Reading the interface of a minibinder for an RNA polymerase sigma-70 factor

The target is an RNA polymerase sigma-70 factor from Bacteroidales, or possibly one domain of it. The site is mostly helical, with aromatic and aliphatic side chains bordered by charged ones.

Target sequence: MGENRDNIMQWVCEMALSDSQTALKSLYMSYFGRLMRFVSLYVSSPTESEEIVSDTFLALWNSRQQLPGVANFDSYIYTIARHKAISYYRKQNMEKISLDEVSIDLFTSTETTPEEDFISQEGIKRLNMAIESLPAKCKVAFKLIREDKLKYKEAADILDISVKTLEAHLANAVRKLREALAEDTSI

Starting minibinder, 68 residues in three helices: MSRLSRLSRREREERAEVERRAELPGTALERLFDGYLGAMLAKQRGEPTSEYREEFRREVERGLRELQ

Here is the predicted structure of the unmutated complex.
């Protein structure tokens, strides 16, 4: 993971200093899948999601000389992608997420989770379906932390919320996942 | 199909398609990038992008067949 970040910054510098399209290609291949999944949380169309991801990389190319100065490239590229997705579809009502929604301490004190009980292939499929059923605000926070492995501060910056609010969304996501996985599957 | 999902059938199909495109193999993704690069540079210069978008769509379809 740390070695992957070193490669990314090497490519960012090559793109900035040498106008390297090969470095742009490497960045594209590194982020395409993650950005597709992330943008799709704001838009439903796969084709529109690809357009937004493409526009994100065009923005990176156009500002490439400034990118080596960016403190956290992951946070930067996700923030651009989010802004473009919202602009594309007029915010999809995400601005209504409450900042003081859930106490994180309450869920932490009752934290026993069943995720380890679902390591089988069928358990993994059921978990993925439950994640896709989460409310949008919880789902986005959960995916940024658990699937994209962002640090809490990075995810909070991307979502324009406090770390406390992010932690509340994560706790709520875990609670809802436990509830969804405790229910029997439909016939 | 009984599910606990709140997503409509259309939304589920779109999400599955996003996952397939997100999981394109590296060789398909390289070809996809080549079409994207052409379209990006043409767009930057204010030129038509239709040839590059058509190549892009062909490479997506080819990459999805490779996943079979």
């Amino acid at each position: 993971m740390g070695e992957n970040r070193d490669n990314i910054m090497q490519w960012v510098c090559e793109m900035a200093l040498s106008d390297s399209q090969t470095a742009l290609k490497s960045l594209y291949m590194s982020y395409f899948g993650r950005l597709m999944r992330f943008v799709s949380l704001y838009v439903s169309s796969p084709t529109e999601s690809e357009e937004i991801v493409s526009d994100t990389f065009l923005a990176l190319w156009n500002s490439r000389q400034q990118l080596p100065g960016v403190a956290n490239f992951d946070s930067y590229i996700y923030t651009i992608a989010r802004h473009k997705a919202i602009s594309y579809y007029r915010k999809q009502n995400m601005e209504k997420i409450s900042l003081d929604e859930v106490s994180i301490d309450l869920f932490t004190s009752t934290e026993t989770t069943p995720e380890e009980d679902f390591i089988s292939q069928e358990g993994i499929k059921r978990l993925n379906m439950a994640i896709e059923s989460l409310p949008a605000k919880c789902k986005v926070a959960f995916k940024l932390i658990r699937e994209d492995k962002l640090k809490y501060k990075e995810a909070a910056d991307i979502l324009d919320i406090s770390v406390k609010t992010l932690e509340a969304h994560l706790a709520n996501a875990v609670r809802k996942l436990r509830e969804a996985l405790a229910e029997d599957t439909s016939i | 199909m009984s599910r606990l999902s709140r997503l409509s059938r259309r939304e589920r199909e779109e999400r599955a398609e996003v996952e397939r495109r997100a999981e394109l193999p590296g060789t398909a993704l390289e070809r996809l990038f080549d079409g994207y690069l052409g379209a990006m540079l043409a767009k930057q210069r204010g030129e038509p992008t239709s040839e590059y978008r058509e190549e892009f769509r062909r490479e997506v379809e080819r990459g999805l067949r490779e996943l079979q």

All structures and outcomes here come from comparing computed predictions, and none is measured. Each step makes one binder substitution in the parent, meaning the best design so far.

Q: Binder Glu30, in helix 2, rests against target Lys25 and Met29. Does p.Glu30Phe affect binding?

A: It seems to: predicted binding weakens sharply, and the parent stays. The variant cannot be placed reliably. A rigid ring probably suits the neighbouring lysine less than a flexible acid does.

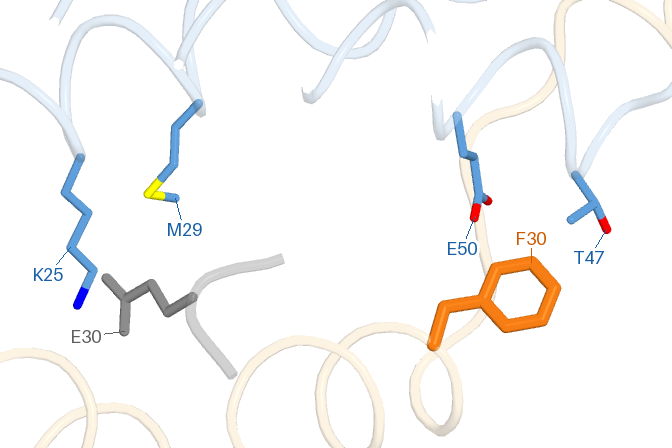
p.Glu30Phe is overlaid on the parent's pose, with the old side chain gray, the new one orange, and target Lys25 and Met29 blue. Here and below, any dashes link polar atoms that lie close in one sampled model; the discussion ignores those that don't recur across predictions.

Q: Binder Leu32, also in helix 2, touches target Phe32. What is the effect of p.Leu32Phe?

A: Negative, as modelled, so leucine stays. No dependable arrangement of the complex emerges, perhaps because this spot lacks room for a larger side chain.

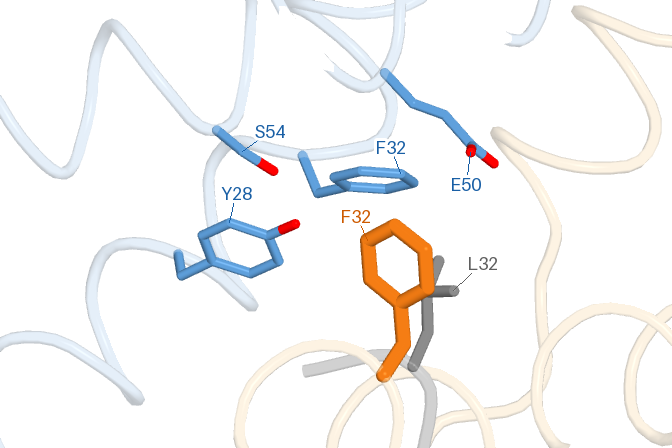
p.Leu32Phe is shown with target Tyr28, Phe32, Glu50 and Ser54.

Q: Binder Gly26, early in helix 2, grazes target Met29. With p.Gly26Pro, is binding tightened or loosened?

A: Tightened, by the look of the prediction, and this becomes the parent. The binder shifts, though proline still only brushes Met29. Its restricted backbone may steady the start of the helix.

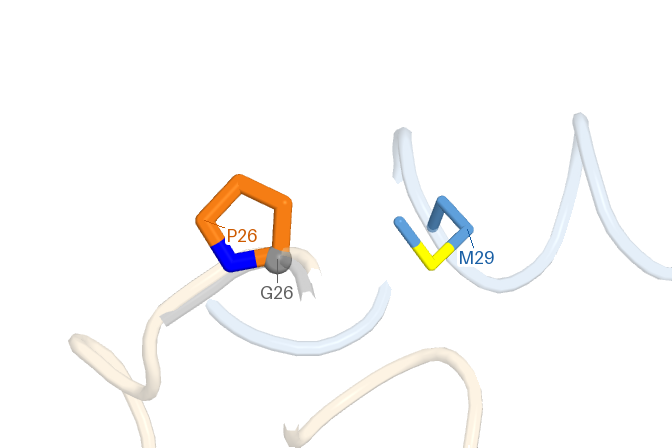
p.Gly26Pro appears beside target Met29, with the old binder overlaid on the new pose.

Q: Binder Arg6, in helix 1, has no consistent target partner. How should p.Arg6Tyr rank against the parent?

A: Level in predicted binding, and it is not kept. The binder moves, but tyrosine finds no lasting partner either.

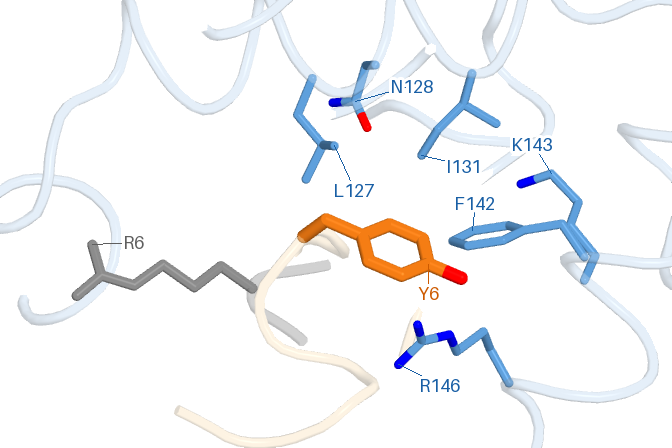
p.Arg6Tyr is drawn in the new pose with target residues including Phe142, Lys143 and Arg146.

Q: Binder Val60, in helix 3, just reaches target Glu50. Briefly, what does p.Val60Arg do to binding?

A: It improves predicted binding and is carried forward. Arginine forms a salt bridge with Glu50, while binder Arg21 stops packing against that residue. The longer reach and complementary charge probably explain the gain.

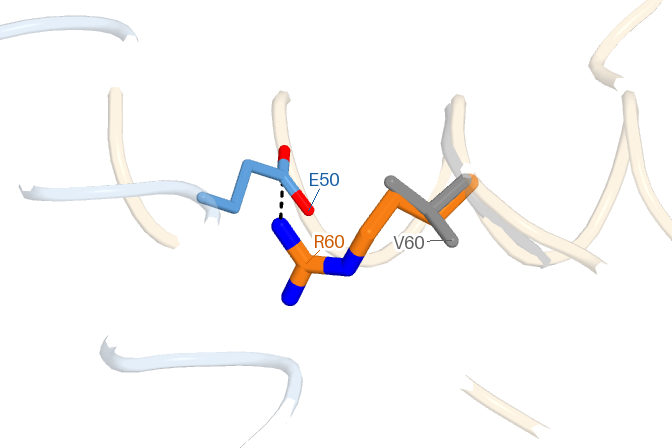
p.Val60Arg is shown in the new pose with target Glu50.

Q: Binder Gln44, in helix 2, touches target Leu58 and hydrogen-bonds to target Asn62. Does p.Gln44Arg affect binding?

A: Apparently so: modelled binding weakens greatly, and glutamine stays. The variant's placement is uncertain. Arginine's length or positive charge may be hard to accommodate here.

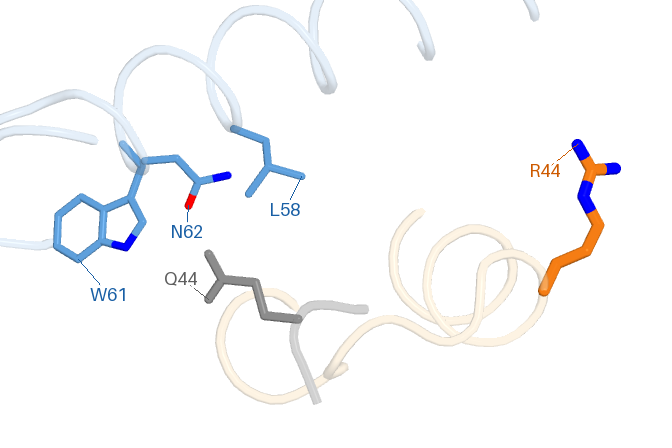
p.Gln44Arg is overlaid on the parent's pose near target Leu58, Trp61 and Asn62.

Q: Binder Ala22, in helix 1, nestles against target Gly33 and Arg37. What is the effect of p.Ala22Ser?

A: Negative in the prediction, so it is dropped. Serine keeps the same neighbours, but binder Arg21 loses a hydrogen bond to target Thr47. A hydroxyl may be costly in a snug spot that offers it no partner.

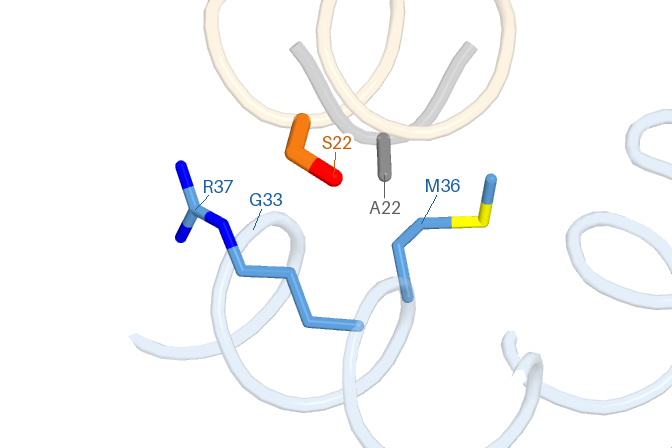
p.Ala22Ser is shown with target Gly33, Met36 and Arg37.

Q: Binder Ser2 lies in a loop, without persistent target contact. Does p.Ser2Phe tighten or loosen binding?

A: Seemingly neither, as computed, and the parent stands. Phenylalanine also stays unengaged. The binder shifts and its Glu30 stops packing against target Lys25, at no evident cost.

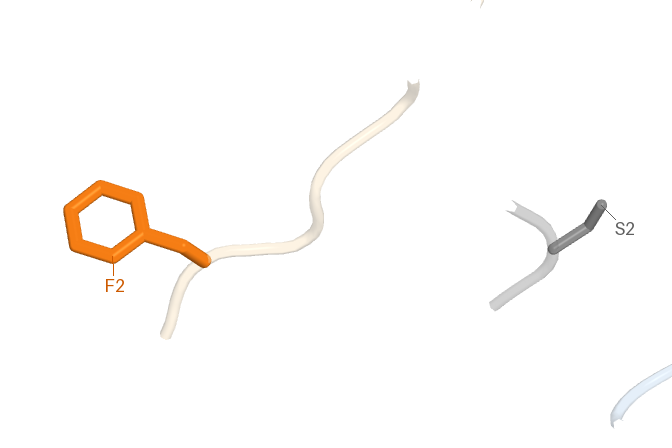
p.Ser2Phe appears in the new pose, with no target residue near enough to draw.

Q: Binder Arg12, in helix 1, makes no regular contact with the target. Where should p.Arg12Lys rank?

A: Level with the parent in predicted binding, so arginine stays. Lysine likewise lacks a partner. As the binder resettles, its Phe56 meets target Glu50 and its Tyr36 leaves target Phe57, changes that may offset each other.

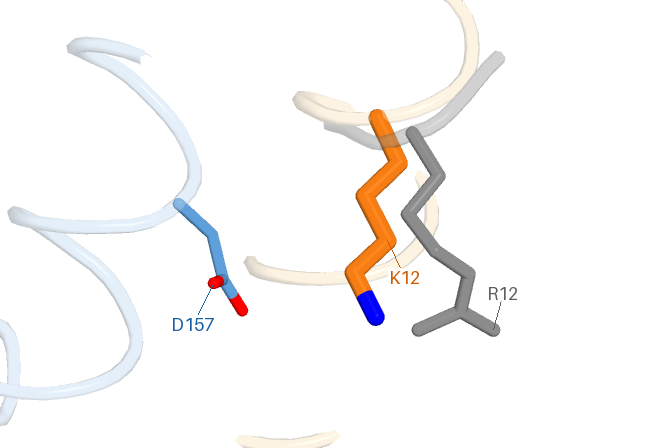
p.Arg12Lys is drawn in the new pose with target Asp157.

Q: Binder Tyr36, in helix 2, lies against target Ser54 and Phe57 and hydrogen-bonds to the target backbone at Ser54 and Leu58. In brief, p.Tyr36Phe and binding?

A: It improves modelled binding and joins the parent. In a shifted pose, the ring contacts target Tyr28, Ser54, Phe57 and Leu58. The hydrogen bonds go, as do salt bridges from binder Asp34 and Lys43 to target Lys25 and Asp55, respectively. Better packing in this largely nonpolar patch seems to outweigh those losses.

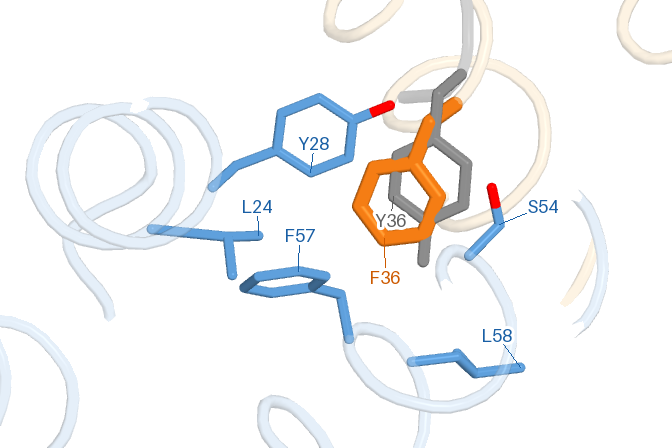
p.Tyr36Phe is shown among target Leu24, Tyr28, Ser54, Phe57 and Leu58.

Q: Binder Phe36 now sits among target Tyr28, Ser54, Phe57 and Leu58. Does p.Phe36Glu affect binding?

A: It seems to: predicted binding is far weaker, and phenylalanine stays. The binder moves, and glutamate touches only Ser54. Losing the ring and bringing a charge into oily surroundings probably both hurt.

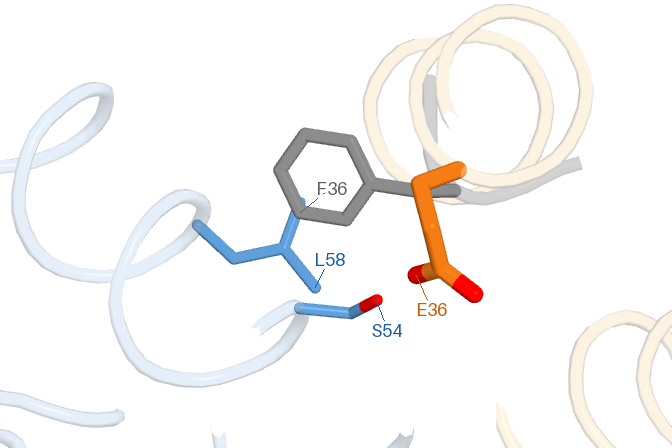
p.Phe36Glu appears in the new pose with target Ser54 and Leu58.

Q: Binder Glu17, in helix 1, leans on target Pro46. What is the effect of p.Glu17Val?

A: Strongly negative, as computed, so the parent stays. Valine still touches Pro46, and the contacts do not explain the drop. Valine's poorer fit in helices is one possibility.

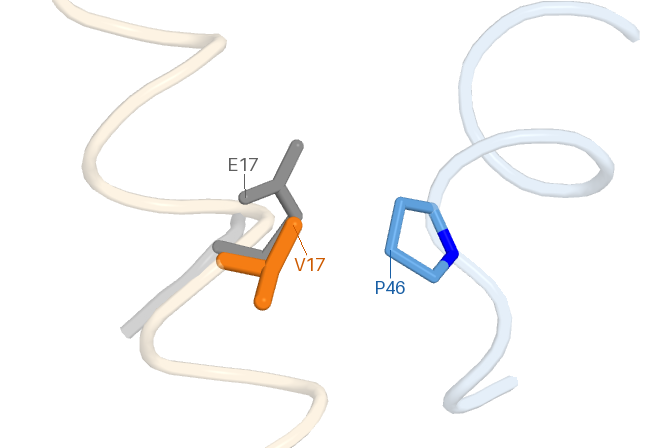
p.Glu17Val is drawn in the new pose beside target Pro46.

Q: Binder Leu32 still rests against target Phe32. With p.Leu32Ser, is binding tightened or loosened?

A: Tightened, by prediction, and serine is carried forward. It hydrogen-bonds to target Tyr28, and the pose adjusts. Binder Met40 reaches target Phe57, binder Phe56 meets target Phe32, and binder Lys43 regains its salt bridge with target Asp55. Together with the loss on phenylalanine, this suggests that a small polar residue here lets the surrounding interface settle.

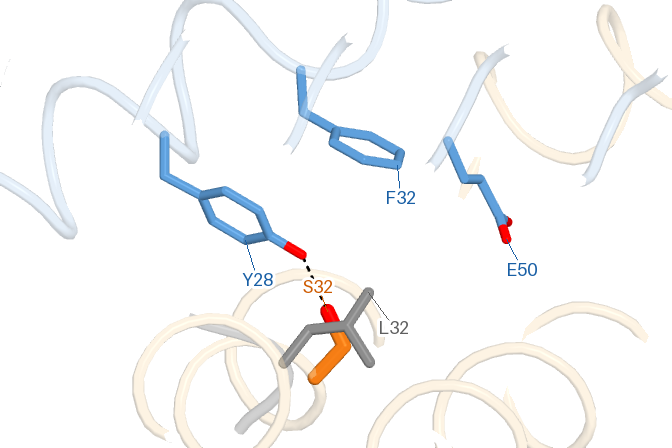
p.Leu32Ser is shown with target Tyr28, Phe32 and Glu50.

Q: Binder Glu19, in helix 1, lies against target Arg37 and forms a salt bridge with it. How should p.Glu19Arg rank?

A: Level with the parent in modelled binding, and it is not adopted. Arginine instead hydrogen-bonds to the backbone of target Leu106 and touches target Phe107, while binder Ala22 loses contact with target Arg37. The new partners may compensate for the old.

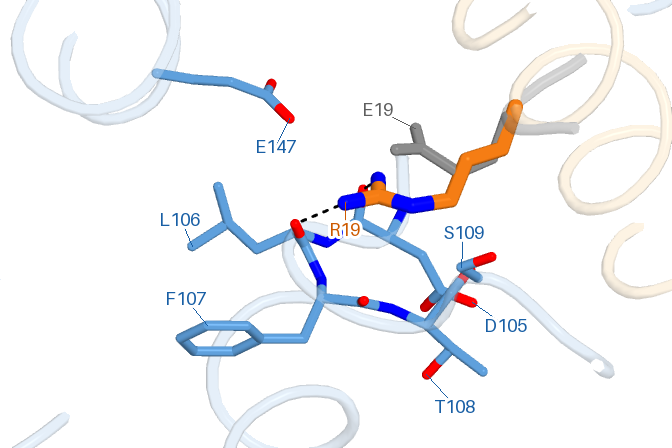
p.Glu19Arg appears with target residues including Asp105, Leu106 and Phe107.

Q: Binder Gln44 hydrogen-bonds to target Asn62. Briefly, p.Gln44Glu and binding?

A: No clear predicted effect, so glutamine remains. Glutamate trades the hydrogen bond for contact with target Leu58. Its similar size may explain why it is tolerated where arginine is not.

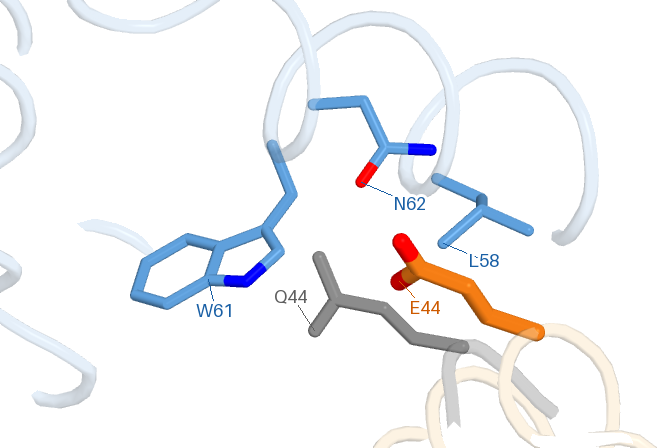
p.Gln44Glu is shown with target Leu58, Trp61 and Asn62.

The best design overall carries p.Gly26Pro, p.Leu32Ser, p.Tyr36Phe and p.Val60Arg. It ranks far above the start in predicted binding, and its interface is modelled with confidence.

Final sequence: MSRLSRLSRREREERAEVERRAELPPTALERSFDGFLGAMLAKQRGEPTSEYREEFRRERERGLRELQ

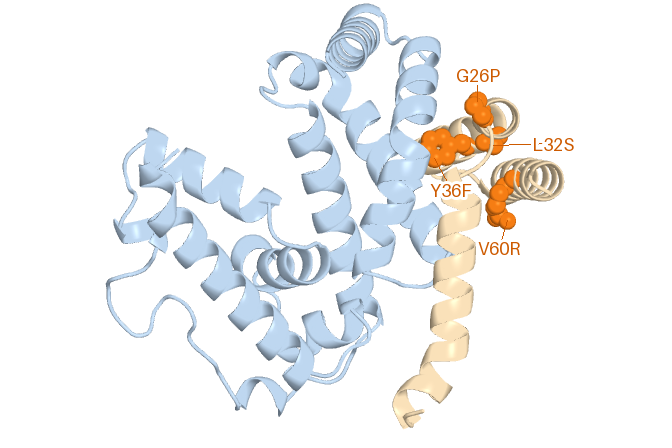
The final complex shows the target in pale blue and the binder in pale orange, with side chains that differ from the start as orange spheres.

Against this target, the predictions favor a nonpolar face on binder helix 2. Leu29, Phe33, Phe36 and Met40 cover the target patch around Leu24, Tyr28, Phe32 and Phe57, though among these binder positions only 36 is varied, and it does best with a plain aromatic ring. They also favor a small hydrogen-bonding residue at binder position 32, proline at 26, and arginine at 60 facing target Glu50. Around this core, binder Arg21, Glu23, Glu30 and Lys43 pair with target Glu50, Arg37, Lys25 and Asp55, respectively.

On the binder, the predictions support keeping glutamate at 17 and 30, alanine at 22, and glutamine or glutamate at 44, while the substitutions tried at 2, 6, 12 and 19 matter little. They disfavor valine at 17, serine at 22, phenylalanine at 30 or 32, an acid at 36, and arginine at 44.